The target is a bacterial methenyltetrahydrofolate cyclohydrolase, possibly just one domain of it.

Target sequence: MTGRHVLSKFGQEIAETVAQIKSNGKRAPHLAAILVGNDGPSQNYVAMKARDCDEVGFNSTVIRMKETISEEKLLDKIAELNADDDIDGFIVQLPLPTHMDENKVILAIDPKKDMDGFCPENVGK

Starting minibinder: QALEEVERREERWGSLSLEEAIEIAAKEDPSMTRKEIAAEYDFYQILVRLVFPPLKERLREAEQQ

This is the structural model for those sequences.
Amino acid sequence: MTGRHVLSKFGQEIAETVAQIKSNGKRAPHLAAILVGNDGPSQNYVAMKARDCDEVGFNSTVIRMKETISEEKLLDKIAELNADDDIDGFIVQLPLPTHMDENKVILAIDPKKDMDGFCPENVGK
Amino acid sequence: QALEEVERREERWGSLSLEEAIEIAAKEDPSMTRKEIAAEYDFYQILVRLVFPPLKERLREAEQQ
């Protein structure tokens, strides 16, 4: 599991860049991730993203919500992150529980903060 | 000088293709699949987009002191 960081050279360059931000007295970039439920692969993906953030010096916040949470409460949390000036970007880890409309949730994310909305494999389709 | 180096790094990251990332990753961990490598590449591209614009702005402000 450790050593699955395939782009470690590029991680070092990002980390040096973040260190320069910090040496200029500015806060580190801050990413958040919402994880709904306990899906095993989703847990692994969020943990990998949090580890990548830590290695490069980003602040990261993982927001864990119960699988049974209502869609409305998830949308309320998204609105909170959209308005939070301390969060530079965030993701909602898919898949969501079946009682939620994934398209509605994705559309609720402020495009300026939507870190998954520009995934190259999605843009190419 | 610091700004110029940051701009060179940004350009290098912007020119990195998925095929190049697969070649690099195959040397680091030959057991990874193309899908796994693509997911890491996509996430690192997100980190790059978040880091370079604010760093360039902050370096410009510091150099004006």

Every structure and binding outcome here is predicted by a model, and none has been measured.

## Design 1

Q: What happens when the starting binder takes D29N in a loop, plus F43L, I46V and F52Y in helix 3?

A: The design comes out about level in the prediction, so the start remains the current lead. Neither version has a reliable placement on the target, which leaves no contacts to compare.

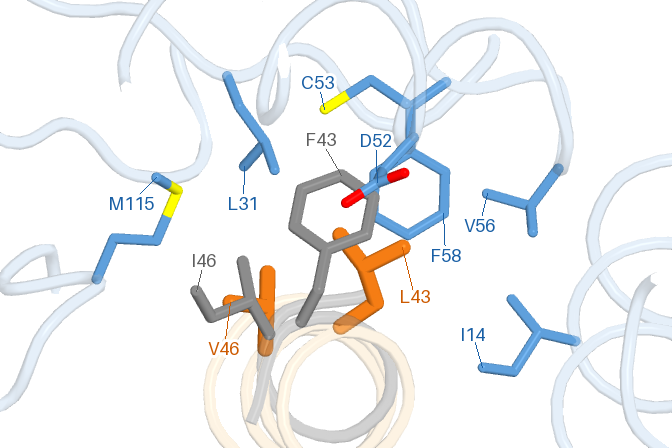
Binder swaps F43L and I46V near target L31, D52 and M115, with the old binder laid onto the new pose, old side chains gray, new ones orange and target residues blue. Dashes in these pictures mark polar contacts in a single prediction; the text goes by what most predictions agree on, which may be fewer bonds.

## Design 2

Q: How do L47M and V51F, a turn apart in binder helix 3, compare with the current lead?

A: The prediction barely separates the two, and the swaps are dropped. A flexible methionine and a larger aromatic ring keep this stretch hydrophobic, but the binder's position stays uncertain.

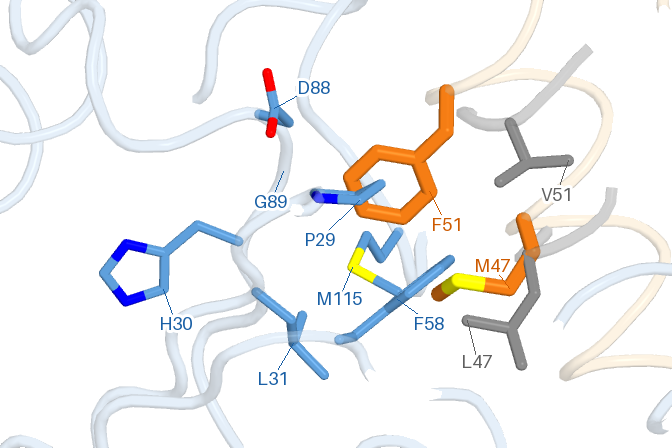
Binder swaps V51F and L47M with target P29, L31, F58 and M115.

## Design 3

Q: What about L50M and V51I, neighbors in the same helix?

A: Again the result is roughly a tie, and the start stays. Both swaps are conservative, and with no dependable binding mode before or after, they say little about either position.

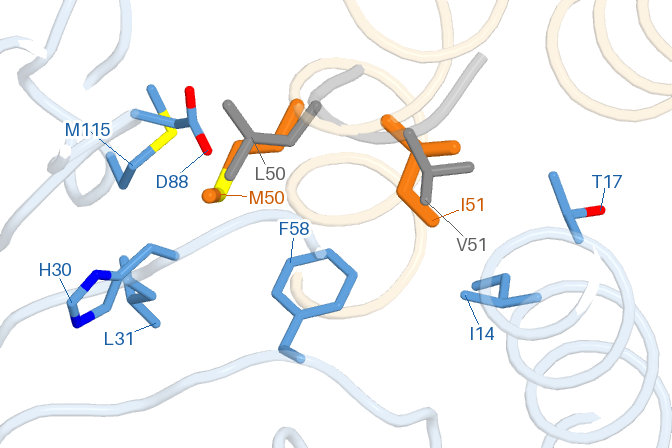
Binder swaps L50M and V51I with target I14, T17, F58 and M115.

## Design 4

Q: How does the binder fare with R12K in helix 1, A21L in helix 2, and Y44D and V51I in helix 3?

A: It comes out behind in the prediction and is set aside. Trading an aromatic ring for a small acid at binder position 44 is the sharpest chemical change, but without a trustworthy pose no single swap can be blamed.

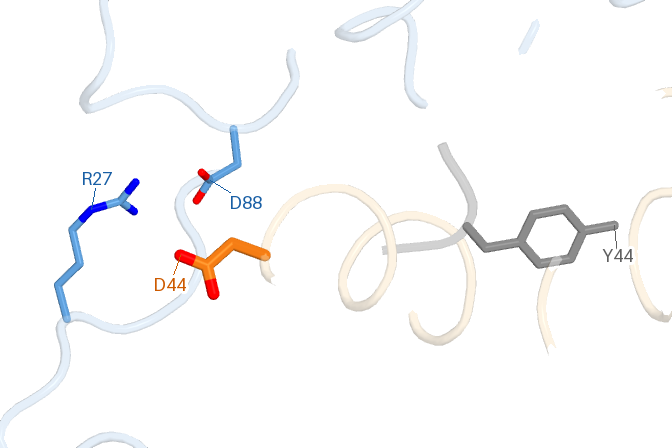
Binder swap Y44D with target R27 and D88, the old binder laid onto the new pose.

## Design 5

Q: What follows from E36L and L47R, which remove one charge from binder helix 3 and add another?

A: The prediction puts this design behind the current lead. Arginine would be costly if binder position 47 needs to be buried, but that is only a guess while the model cannot settle on a placement.

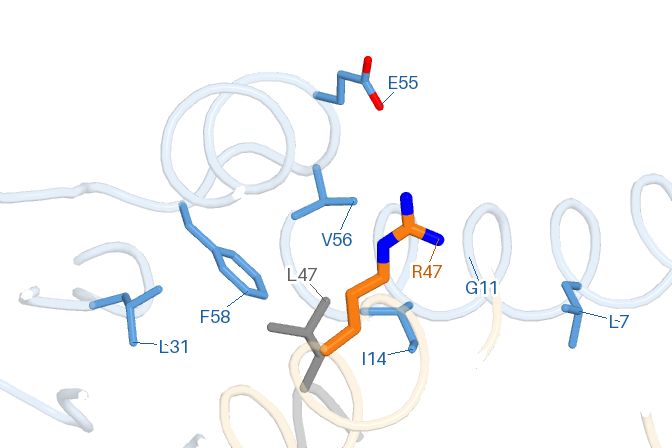
Binder swap L47R with target I14, L31, E55 and F58.

## Design 6

Q: In binder helix 3, what do the charge reversal E40K and the hydroxyl removal Y44F do?

A: The design comes out far ahead in the prediction and becomes the current lead, carrying both swaps forward. A well-defined pose appears. Binder K40 forms a salt bridge with target D52, while binder F44 rests against F10, G11 and I14 on a target helix.

Lysine complements an acid that glutamate would repel, and glycine's lack of a side chain leaves room for a ring. Either could help, and this design cannot divide the credit.

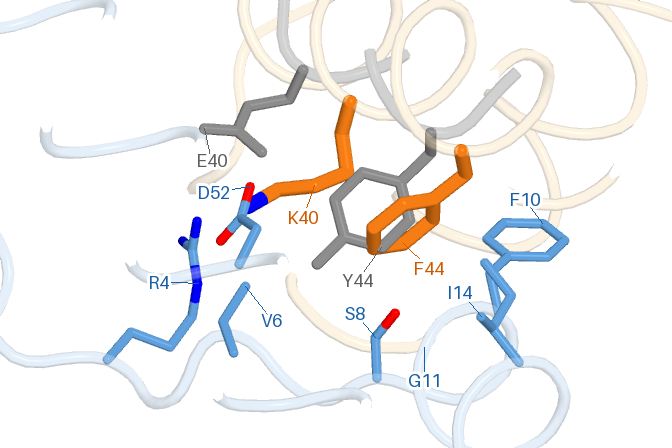
Binder swaps Y44F and E40K with target F10, G11, I14 and D52.

## Design 7

Q: What is the effect of E28Q in binder helix 2 together with L50Y in helix 3?

A: This pair falls far behind in the prediction, and the defined pose is lost. In the current lead, binder E28 touches target S8 and hydrogen-bonds to the backbone of target K9. Binder L50 nestles among target L31, F58, D88 and M115. Glutamine may be a poorer partner for the backbone, or tyrosine too bulky for that mostly hydrophobic hollow.

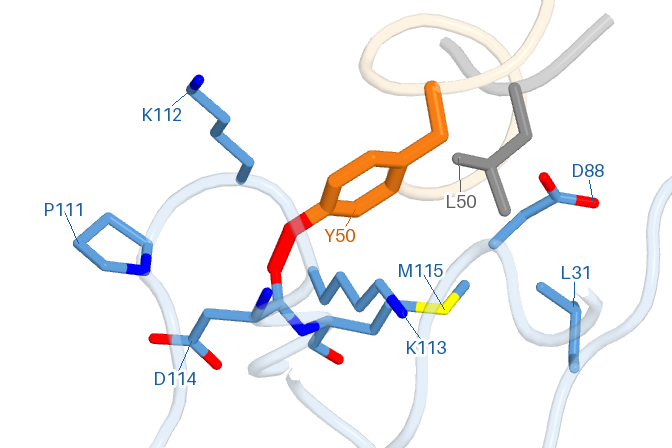
Binder swap L50Y with target L31, D88 and M115.

## Design 8

Q: Where does the binder land with L16I in a loop and F44Y, P54L and R58A in helix 3?

A: It comes out ahead in the prediction, and all four swaps pass into the new current lead. Binder P54 only grazed target I21 and K26, whereas L54 lies against target I21, P29 and D88. Leucine offers more hydrophobic surface and suits a helix better than proline. The restored binder Y44 keeps target F10, G11 and I14 and adds L7 and D52. Binder A21 and I24 also reach target L7.

There are losses too. Binder position 16 lets go of target F10, and A58 stays beside target K26 but gives up arginine's hydrogen bond to the target N24 backbone. Binder R12 and W13 lose their polar links to target E13. P54L is a plausible source of the gain, though it is not isolated.

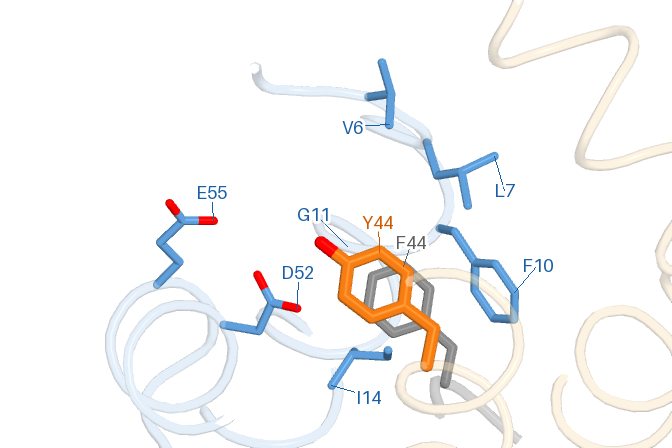
Binder swap F44Y with target L7, F10, G11, I14 and D52.

## Design 9

Q: What comes of two aromatic swaps, L54F and E61W, near the end of binder helix 3?

A: They finish about even with the current lead in the prediction and are not kept. Binder F54 retains leucine's partners, target I21, P29 and D88, and adds R27. Binder W61 leans on target K26 where glutamate formed a salt bridge. Extra surface may simply offset the lost charge pair.

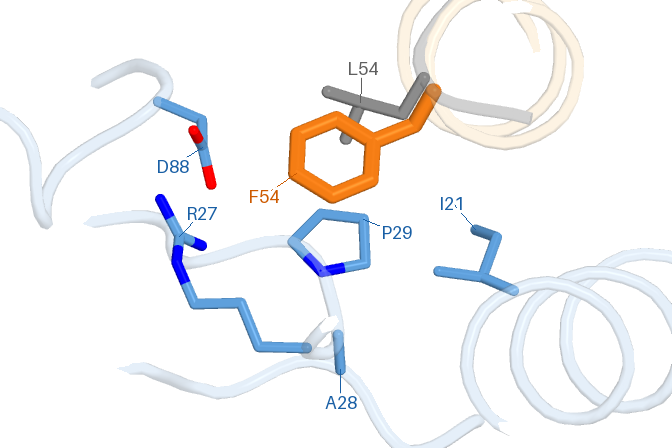
Binder swap L54F with target I21, R27, P29 and D88.

## Design 10

Q: How does the binder respond to A25M in helix 2 and F52Y in helix 3?

A: The predicted standing hardly changes, so the current lead holds. The pose shifts, and binder position 25 trades target V6 and L7 for F10. Binder Y52 stays against target T17 and hydrogen-bonds to target E13, which phenylalanine only touched. Meanwhile binder R9 loses its salt bridge to that glutamate, so gains and losses may cancel.

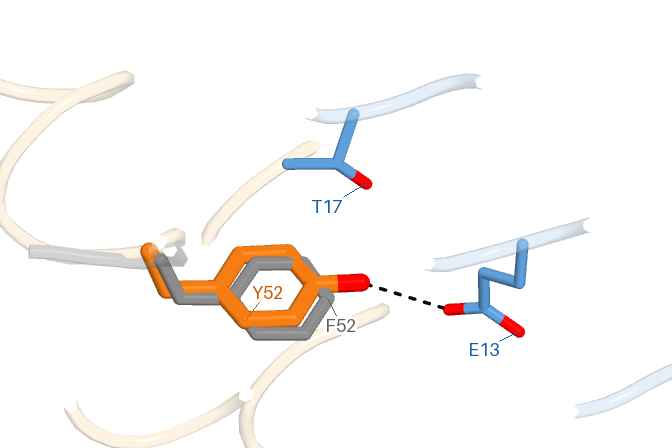
Binder swap F52Y with target E13 and T17.

## Design 11

Q: What happens with M32G in a binder loop and L55I in helix 3?

A: The design comes out behind in the prediction. Binder I55 meets the same target residues as leucine did: T17, Q20 and I21. Glycine loses methionine's contact with target V6, and binder I24 and A25 slip from target L7 and V6, respectively. A looser grip on this target loop is a likely cause, though isoleucine could also suit the helix less well.

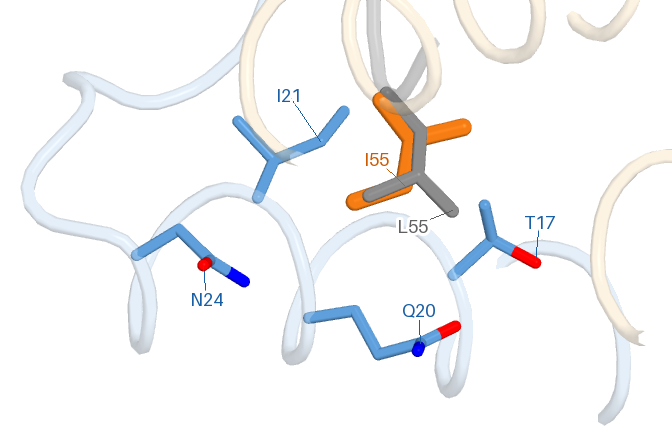
Binder swap L55I with target T17, Q20, I21 and N24.

## Design 12

Q: How do K40E, Y44M, F52H and L59H, all in binder helix 3, perform together?

A: In the prediction they land far behind the current lead. Binder E40 puts a negative charge beside target D52 in place of the salt bridge. Binder M44 keeps target F10 and D52 but loses L7, G11 and I14. Binder H52 no longer holds target E13 and T17, while position 59 remains peripheral. Repulsion and thinner packing probably add up.

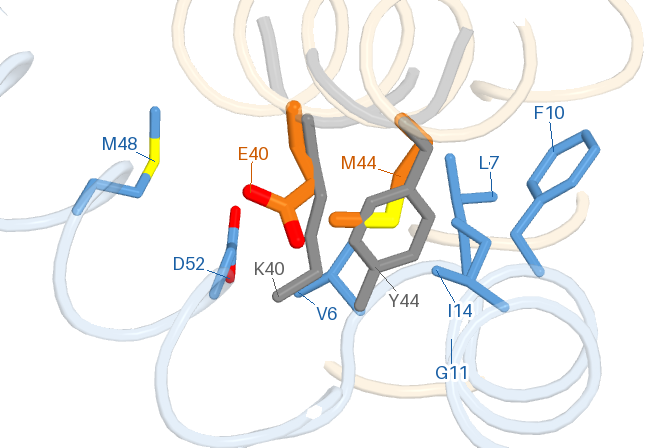
Binder swaps Y44M and K40E with target L7, F10, I14 and D52.

## Design 13

Q: What if binder helix 3 takes the hydrophobic swaps K40L and Q45F?

A: That leaves the design behind in the prediction. Binder L40 touches target D52 but cannot pair with its charge, and it loses target V6. Binder F45 makes no lasting contact, whereas glutamine lay against target F10. The pose also shifts, drawing binder A21 and I24 off target L7. Hydrophobicity alone seems a poor substitute for these contacts.

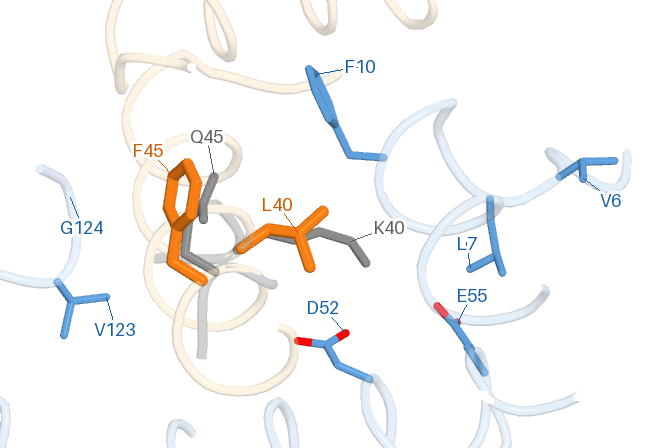
Binder swaps K40L and Q45F with target V6, F10 and D52.

## Design 14

Q: What do E36R, F52L, L54I and L59I along binder helix 3 produce?

A: The prediction places the result behind the current lead. Binder position 36 stays clear of the target, I54 keeps leucine's partners, and position 59 still just brushes target N24. The clearest change is binder L52, which loses the ring's contact with target E13 and T17. Binder R9 also loses its salt bridge to target E13. Leucine may lack the reach needed at 52.

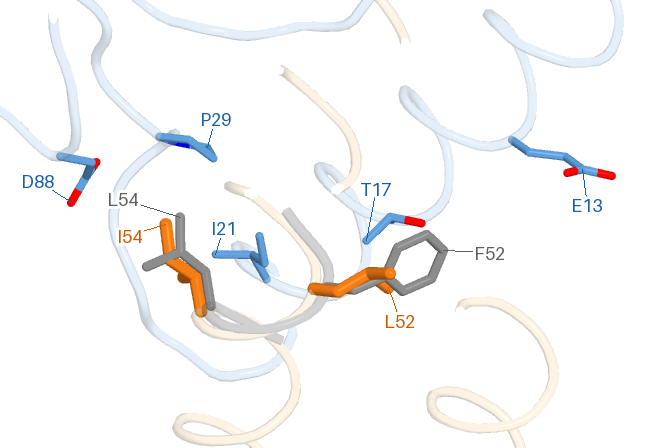
Binder swaps L54I and F52L with target E13, T17, I21 and P29.

## Design 15

Q: How does the binder do with two charges removed, by R9Q in helix 1 and E36T in helix 3?

A: It comes out behind in the prediction. Binder R9 formed a salt bridge with target E13 and hydrogen bonds with target T17 and Q20. The shorter, neutral glutamine keeps none of these, and the pose shifts. Binder position 36 has no steady contact either way, so losing arginine is the likelier cause, even though binder R12 now pairs with target E13.

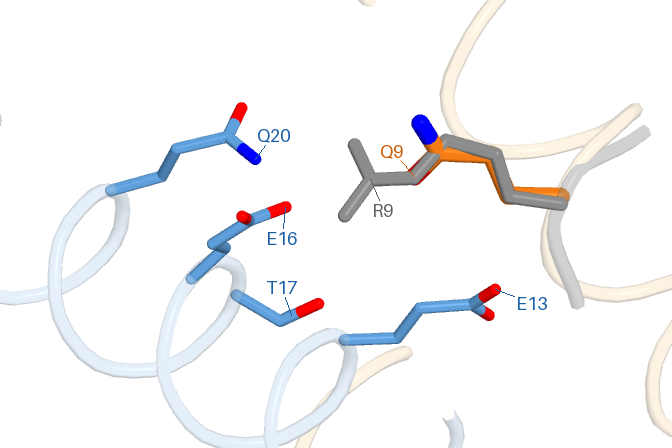
Binder swap R9Q with target E13, T17 and Q20.

## Design 16

Q: What results from R9P in binder helix 1, D29L in a loop, and K35V and L47Q in helix 3?

A: This design ends up far behind in the prediction. Proline removes binder R9's polar network and may distort the helix. Binder Q47 still faces target I14 and F58, but places a polar amide in that hydrophobic patch. Binder L29 and V35 settle against target R4 and V123, respectively, while the pose shifts and binder A21, I24 and A25 lose contacts with the target's V6 and L7 loop. R9P and L47Q are both plausible liabilities.

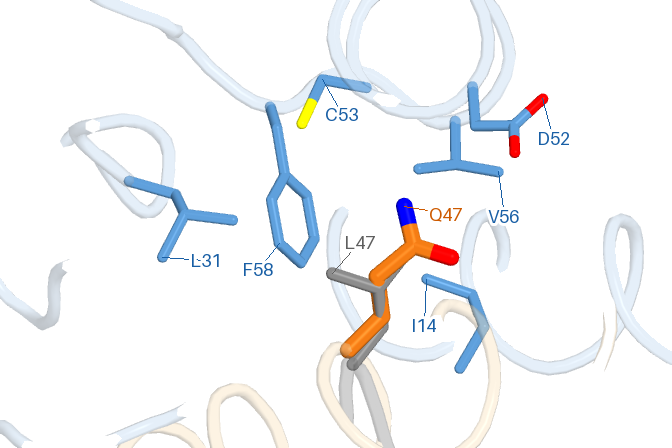
Binder swap L47Q with target I14, L31 and F58.

## Design 17

Q: What is the effect of W13L in binder helix 1 alongside Y44F in helix 3?

A: The two designs are about level in the prediction, and the current lead stays. Binder L13 keeps target F10 and E13 but loses K9. Binder F44 touches the same residues as tyrosine, which suggests that the ring matters more than the hydroxyl. That in turn hints, without proof, that E40K drove the gain in design 6.

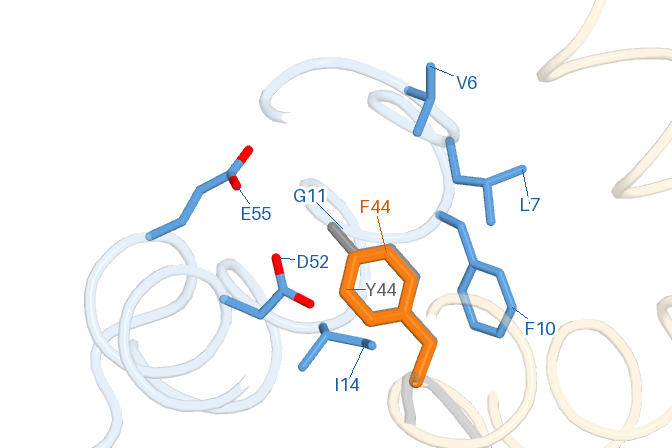
Binder swap Y44F with target L7, F10, G11, I14 and D52.

## Design 18

Q: How do the charged swaps K40E and Q45R in binder helix 3 turn out?

A: They come out behind in the prediction. Binder E40 trades target V6 for M48 and again sits close to the like charge of target D52. Binder R45 loses glutamine's contact with target F10. The result fits a preference for lysine at 40, although every swap away from it comes with other changes.

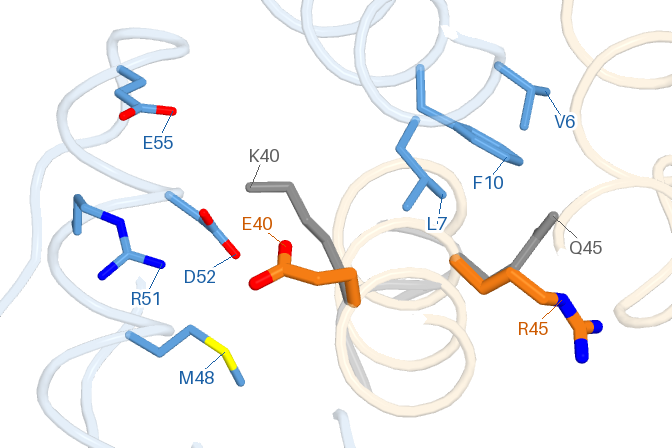
Binder swaps K40E and Q45R with target V6, F10, M48 and D52.

## What the predictions favor

Design 8 is the best overall, far ahead of the start in the prediction and with a confidently modelled interface. Its net swaps are L16I, E40K, P54L and R58A.

Final sequence: QALEEVERREERWGSISLEEAIEIAAKEDPSMTRKEIAAKYDFYQILVRLVFPLLKEALREAEQQ

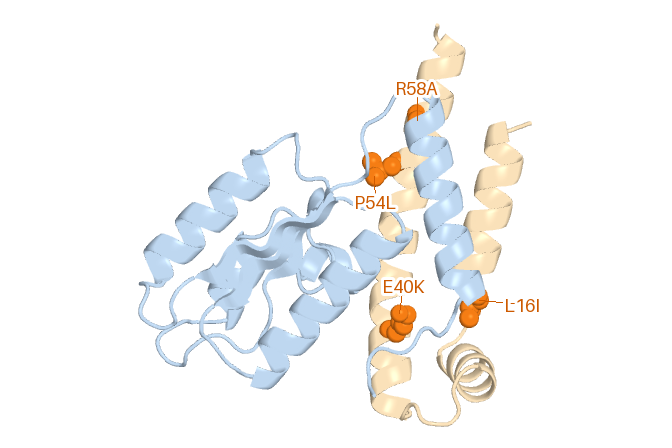
The whole final complex, with the target pale blue, the binder pale orange and side chains that differ from the start as orange spheres.

The predictions favor a long hydrophobic face on binder helix 3. It includes tyrosine or phenylalanine at 44, over target F10, G11 and I14, and leucine at 47 and 50 around target F58. Binder F43 lies against target L31 and C53, while V48 and V51 follow the target helix bearing I14 and T17. Further along, phenylalanine or tyrosine suits binder position 52, and leucine or phenylalanine suits 54, beside target I21 and P29.

Around that face, the predictions favor positive charges opposite target acids: binder K40 at target D52 and binder R9 at target E13. Binder A21, I24, A25 and M32 cover target V6 and L7, and binder E28 hydrogen-bonds to the backbone there.

The swaps to avoid are inferred from designs with several changes at once. On the binder, they are an acid or leucine at 40, loss of arginine at 9, a polar or charged side chain at 47, tyrosine at 50, glycine at 32, and anything other than phenylalanine or tyrosine among the residues tried at 44 and 52.